# Mutations in a minibinder against ribosomal protein uS11

Target, small ribosomal subunit protein uS11: MAKTNNAKTVSTSEKKRKQKKFNIQKAQAHIHASFNNTIITITNEKGEAITWSSGGALGYKGSKKSTPFVAQQAAASCAKILKDYGVQEISIFVKGLGPGREAAIRGIQGTGLAVLSIKDVTSAPHNGCRAPRAPRK

Starting binder, 85 residues: SAEEVFEFLRARAGNERHYEAFKRFLRREIAAGEIEAYIDGGNPVFSFRNARALRGYERGMKEYFADNPEMLRDFEEMMRDVHSQ

Here is the predicted structure of the unmutated complex.
């Protein structure tokens, strides 16, 4: 065990193999900024989730709302993992108007990744799923 | 470390039974190398090796959030968007 591991890890080649297996040139960051939480999900180009984090209240306990500071830290944590995977470019998709919105974007930008685009996808209707008009008959 | 993630989740759990179920799931997946979990900057971070691990995580988090409808709604909405891409 120890002898074999030493031979395999002489130059951290075991870690390089894991990083090469997850070596993704481009990634997507999906930011959902609600008033209670800023949720960051990192995916590859195929939409497969790689990493998830949240800045703010996570669970029943804890009345703390999502703050810009906590959201920035959550985003930076996710982006740091991407650098370990060899990611160089990232596209950001942001939804919601919560207080962590801009901070999460900054957290990703501050990690040195090349931000290819920032798209606001907050086009979902609010209560539009209800039909507010009366029948025309 | 994983222990730090478990403490983070326990402190914020609204239902001990749901927390214990999620913790058992996470322990199994971490031991199998399918999920990585740790605290960075005071926030939990989860990484998934494959779609099966992700789906199991989604199911566990929905149960963990069962007593927090705002978080459950936000989480489900986010996962729906992720899967639609």
């Amino acid at each position: 065990m120890a002898k074999t591991n030493n031979a395999k890890t002489v130059s951290t080649s075991e870690k390089k193999r894991k990083q090469k297996k997850f070596n993704i040139q481009k990634a997507q960051a999906h930011i959902h900024a609600s008033f209670n939480n800023t949720i960051i999900t990192i995916t590859n180009e195929k939409g497969e989730a790689i990493t998830w984090s949240s800045g703010g209240a996570l669970g029943y306990k804890g009345s703390k709302k999502s703050t810009p500071f906590v959201a920035q830290q959550a985003a930076a944590s996710c982006a740091k993992i991407l650098k370990d995977y060899g990611v160089q470019e990232i596209s950001i998709f942001v939804k919601g108007l919560g207080p962590g919105r801009e901070a999460a974007i900054r957290g990703i930008q501050g990690t040195g990744l090349a931000v290819l685009s920032i798209k606001d996808v907050t086009s979902a209707p609010h209560n539009g799923c209800r039909a507010p008009r009366a029948p025309r008959k | 470390s994983a222990e730090e993630v478990f403490e983070f989740l326990r402190a914020r759990a609204g239902n001990e039974r749901h927390y214990e179920a999620f913790k058992r799931f996470l322990r199994r997946e971490i031991a199998a190398g399918e999920i990585e979990a740790y605290i960075d900057g005071g926030n939990p971070v989860f990484s998934f090796r494959n779609a099966r691990a992700l789906r199991g995580y989604e199911r566990g988090m929905k149960e963990y959030f069962a007593d927090n409808p705002e978080m459950l709604r936000d989480f489900e909405e986010m996962m729906r968007d992720v899967h639609s891409q």

The site centered on a target strand running from Ile50 to Gly55, which paired with the binder's second strand through backbone hydrogen bonds. Around it lay the target's Ala49 and Leu58 loops, a sheet surface bearing His32, Ile39 and Thr41, and a helix carrying Ser77 and Lys80.

The binding outcomes were computed from predicted structures, and nothing was measured. Each candidate was made from, and compared with, the working design, meaning the best sequence up to that point.

## Tyr57→Phe

Predicted binding improved with Tyr57→Phe in the binder's third helix, and this candidate became the working design. Both rings rested against target Trp52, while binder Phe48 gained a contact with target Thr51. Phenylalanine lacks only the hydroxyl, so that polar group may have been a poor fit in these hydrophobic surroundings.

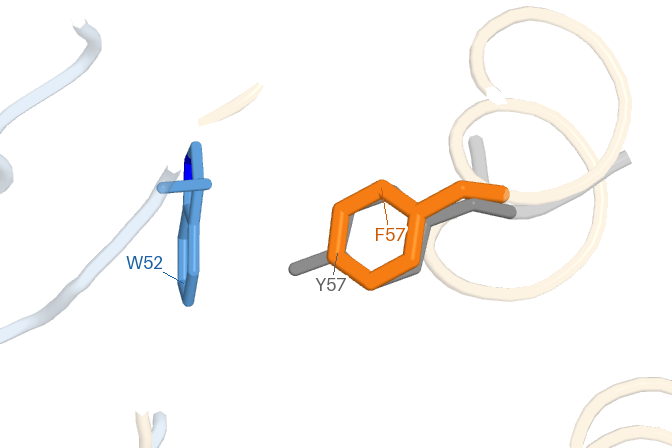
Tyr57→Phe beside target Trp52, with the old side chain gray, the new one orange and the target blue. These views use one predicted model apiece and draw its polar contacts as dashes; the description keeps to bonds found in a majority of the models.

## Phe57→Val

Phe57→Val reduced predicted binding, so phenylalanine stayed. Valine lost the contact with target Trp52, as did binder Met61, and binder Met78 parted from target Thr41. Binder Arg49 also came near the similarly charged target Lys21. Valine was probably too short to replace the ring or support the surrounding packing.

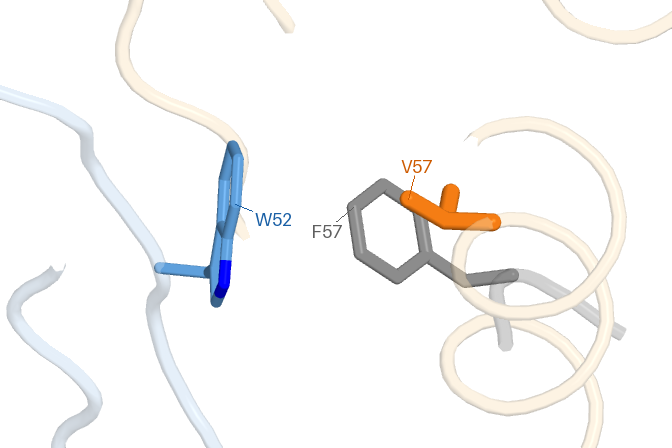
Phe57→Val beside target Trp52.

## Glu36→Leu

In the binder's first strand, Glu36→Leu left predicted binding essentially unchanged and was not kept. Neither side chain made a lasting target contact. A hydrogen bond appeared between binder Ser47 and target Thr51, without evident benefit.

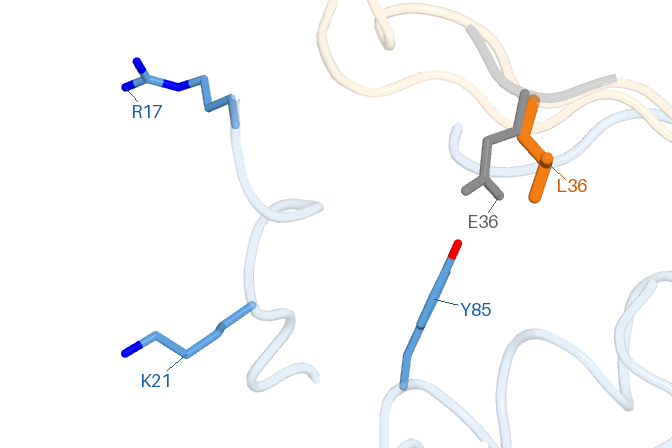
Glu36→Leu with target Arg17, Lys21 and Tyr85.

## Glu36→Ser

Predicted binding was also unchanged by Glu36→Ser, and glutamate remained. Serine likewise found no steady partner on the target. Acidic, hydrophobic and small polar residues fared alike, suggesting that this position contributed little to the interface.

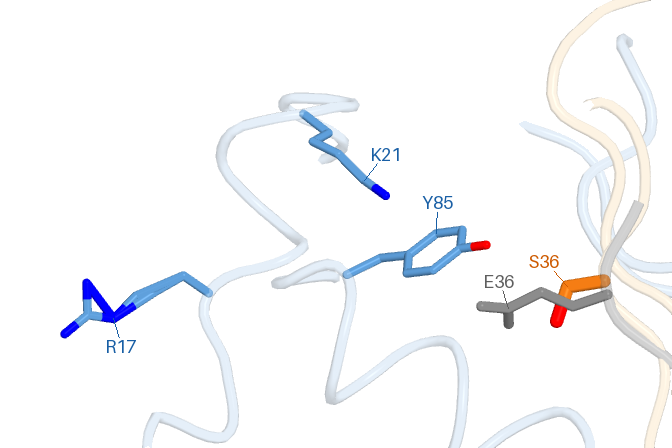
Glu36→Ser with target Arg17, Lys21 and Tyr85.

## Phe57→Pro

The Phe57→Pro candidate had reduced predicted binding and was dropped. Target Trp52 lost contact with both this position and binder Phe75, although binder Ser47 gained a hydrogen bond to target Tyr85. Like valine, proline lacks the reach of an aromatic side chain. Having no backbone amide hydrogen, it may also have disturbed the third helix.

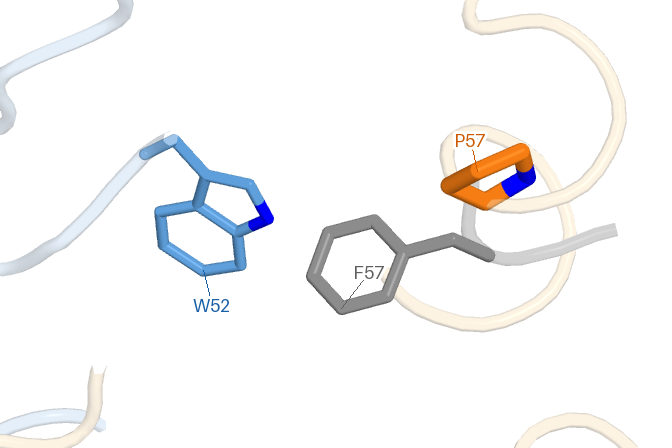
Phe57→Pro beside target Trp52.

## Leu54→Phe

Leu54→Phe, also in the binder's third helix, greatly improved predicted binding and was carried forward. Leucine and phenylalanine both lay against target Ala49, so the contact partners alone did not explain the gain. One possibility is that alanine's small side chain left room that a broad ring filled more completely.

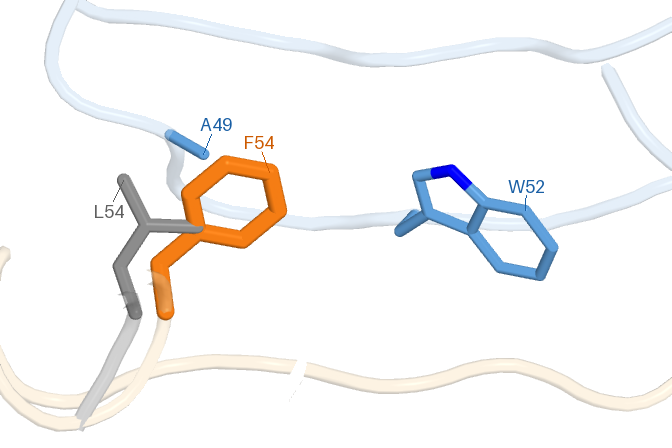
Leu54→Phe with target Ala49 and Trp52.

## Arg12→Ile

Predicted binding stayed about the same with Arg12→Ile in the binder's first helix, so arginine was retained. It had touched target Leu58 and Gly59 and shared a backbone hydrogen bond with target Tyr60. Isoleucine instead met target Ala57 and Leu58, while binder Asn68 lost its hydrogen bond to the target Gly59 backbone. The new hydrophobic packing may have offset the lost bonds.

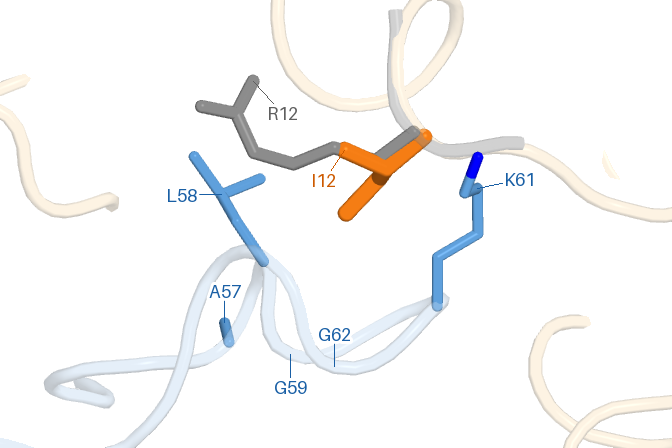
Arg12→Ile with target Ala57, Leu58 and Gly59.

## Met78→Ala

Met78→Ala in the binder's fourth helix improved predicted binding and joined the working design. Methionine had reached target His32, Ile39, Thr41 and Trp52, whereas alanine touched only His32 and Ile39. Binder Asn68 also lost contact with target Tyr60.

These losses did not account for an improvement. Methionine may have been crowded against the target sheet, where a small, helix-favoring alanine could sit more comfortably.

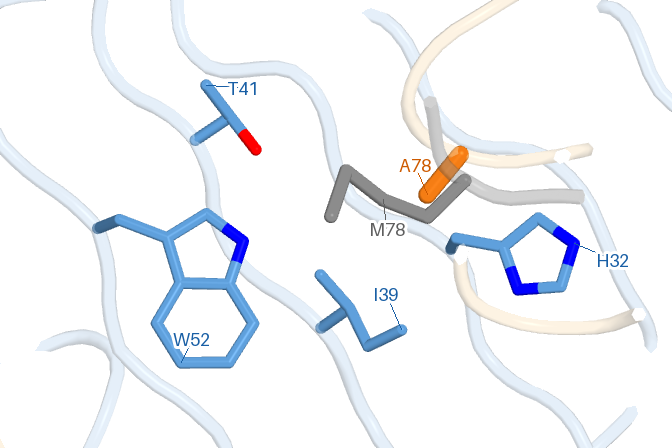
Met78→Ala with target His32, Ile39, Thr41 and Trp52.

## Glu34→Asp

The binder loop mutation Glu34→Asp made no appreciable difference to predicted binding and was set aside. It preserved the charge while shortening the side chain, and neither version engaged the target consistently.

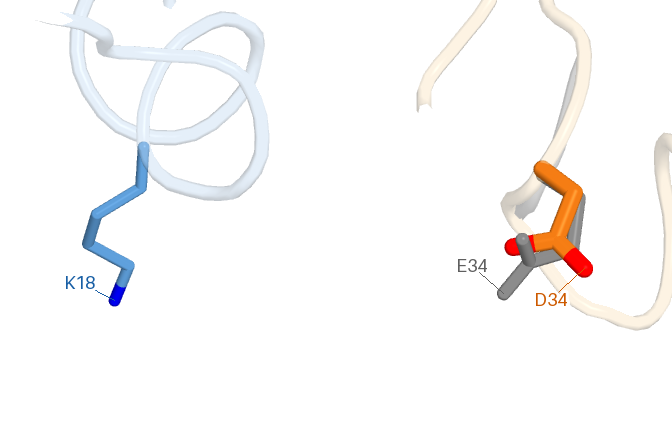
Glu34→Asp with target Lys18.

## Arg12→Tyr

With Arg12→Tyr, predicted binding was unchanged, and the binder again kept arginine. Tyrosine exchanged the contacts with target Leu58 and Gly59 for one with target Gly62. Together with the isoleucine result, this suggested that the target loop accepted quite different side chains without a clear preference.

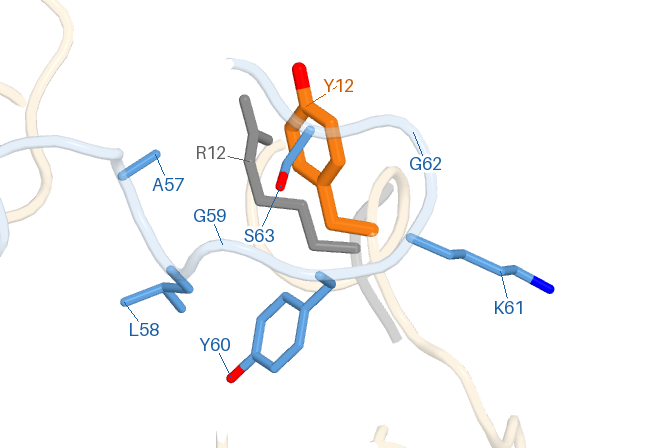
Arg12→Tyr with target residues Ala57 through Ser63.

## Asp74→Leu

Asp74→Leu in the binder's fourth helix left predicted binding about level and was not adopted. Aspartate had touched target His32 and hydrogen-bonded to target Ser34, while leucine nestled against target Ser34, Asn37 and Ile39.

Elsewhere, binder Glu77 gained a salt bridge to target Lys95, and new hydrogen bonds joined binder Asn68 to the target Leu58 backbone and binder Asp81 to target His32. These gains may simply have balanced what aspartate had provided.

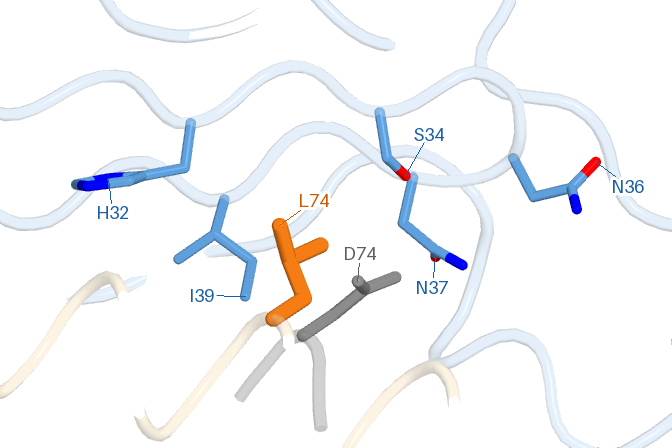
Asp74→Leu with target His32, Ser34, Asn37 and Ile39.

## Glu77→Asp

Predicted binding held steady after Glu77→Asp in the same binder helix, so glutamate stayed. Aspartate preserved the hydrogen bond and packing with target His32 and added a salt bridge to target Lys95. Pairing charges means giving up some of their hydration, which may be why the bridge brought no net gain.

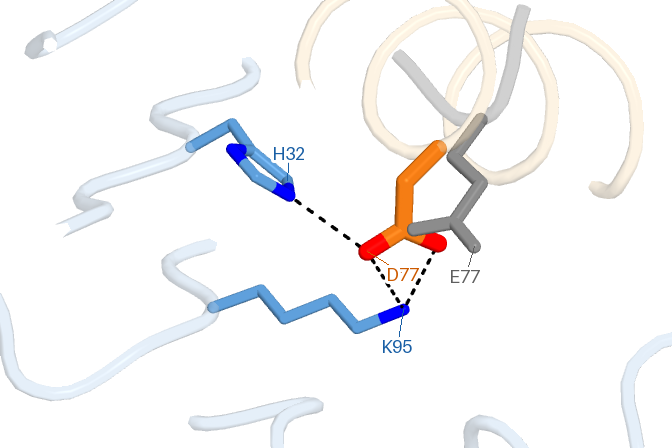
Glu77→Asp with target His32 and Lys95.

## Arg49→Leu

Arg49→Leu, in the loop after the binder's second strand, left predicted binding unchanged and was passed over. Arginine had only grazed target Gln19, and leucine made similarly faint contact with target Lys21. Neither appeared to bear much of the interface.

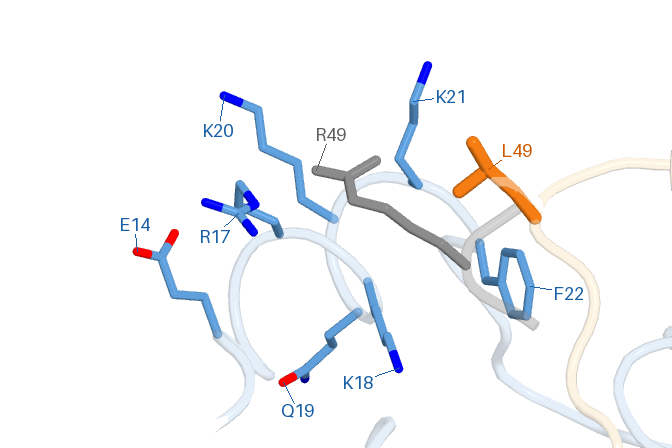
Arg49→Leu with target residues including Gln19 and Lys21.

## Asp40→Glu

No real change in predicted binding followed Asp40→Glu in the binder's first strand, and aspartate was kept. Glutamate lost the hydrogen bond to target Ser77 but still touched it and maintained the salt bridge with target Lys80. That hydrogen bond seemed dispensable, at least while the charge pair remained.

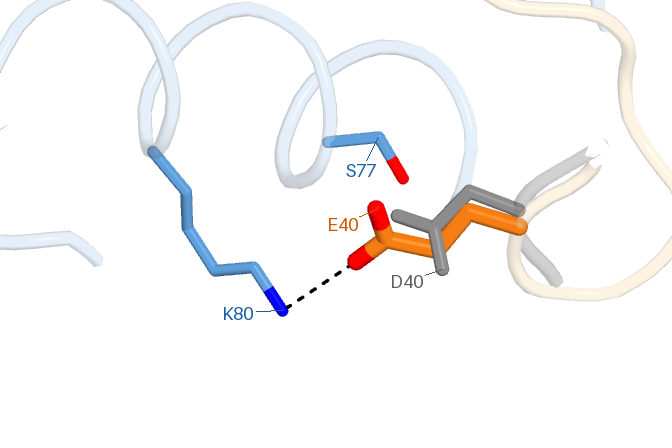
Asp40→Glu with target Ser77 and Lys80.

## Phe48→Ile

Predicted binding was reduced by Phe48→Ile in the binder's second strand, and the mutation was discarded. Phenylalanine had spread across target Ala49, Ile50, Thr51 and Trp52. Isoleucine kept only the backbone hydrogen bond to target Ile50.

A new hydrogen bond from binder Ser47 to target Tyr85 and a contact between binder Met79 and target Thr41 did not compensate. Since the backbone pairing survived here, the lost ring packing was the likely cause.

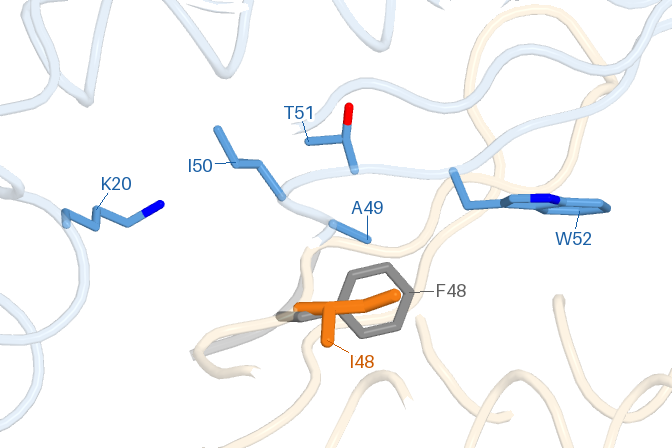
Phe48→Ile with target Ala49, Ile50, Thr51 and Trp52.

## Phe57→Trp

Phe57→Trp left predicted binding essentially unchanged, so phenylalanine remained. The larger ring still met target Trp52, and target Thr51 gained hydrogen bonds with binder Ser47 and the backbone of binder Phe46. Set against valine and proline, this supported a preference for an aromatic side chain, with no reward for extra bulk.

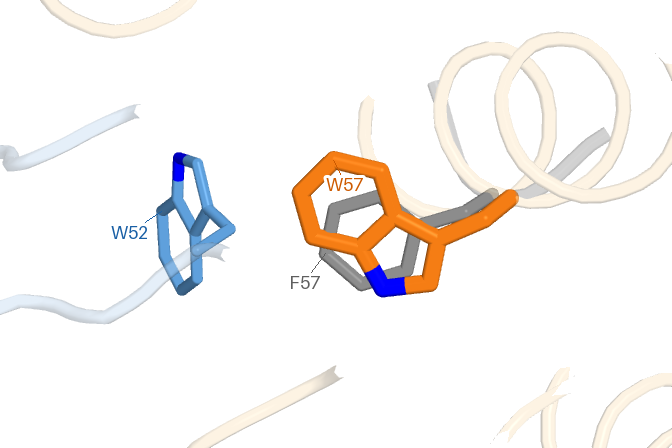
Phe57→Trp beside target Trp52.

## Leu54→Phe, Tyr57→Phe and Met78→Ala together

The best design overall carried these three mutations. Its predicted binding was greatly improved over the start, and its interface was modelled with confidence.

Final binder: SAEEVFEFLRARAGNERHYEAFKRFLRREIAAGEIEAYIDGGNPVFSFRNARAFRGFERGMKEYFADNPEMLRDFEEAMRDVHSQ

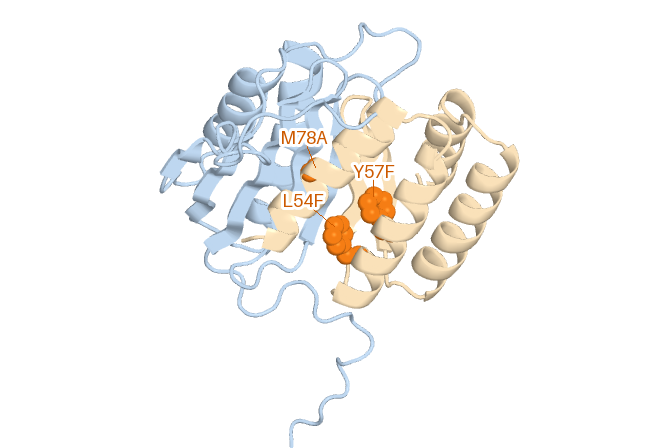
The final complex, with the target pale blue, the binder pale orange and the side chains from Leu54→Phe, Tyr57→Phe and Met78→Ala as orange spheres.

## What this target wants from a binder

The predictions favored a binder strand paired with target Ile50 and Trp52, surrounded by aromatic packing. On the binder, that meant phenylalanine at 48 along the target strand, phenylalanine at 54 against target Ala49, and phenylalanine or tryptophan at 57 against target Trp52. At binder position 78, facing target His32 and Ile39, they preferred alanine to methionine.

Binder Phe46, Met61 and Phe75 also surrounded target Trp52, and binder Phe8, Phe65 and Met71 covered target Leu58, although none of these was varied. The substitutions tried at binder positions 12, 34, 36, 40, 49, 74 and 77 made little predicted difference, even when they added polar contacts.

The predictions argued against isoleucine at binder position 48 and valine or proline at 57, all of which removed a ring from the interface. Tyrosine at 57 kept the ring but was still less favored than phenylalanine.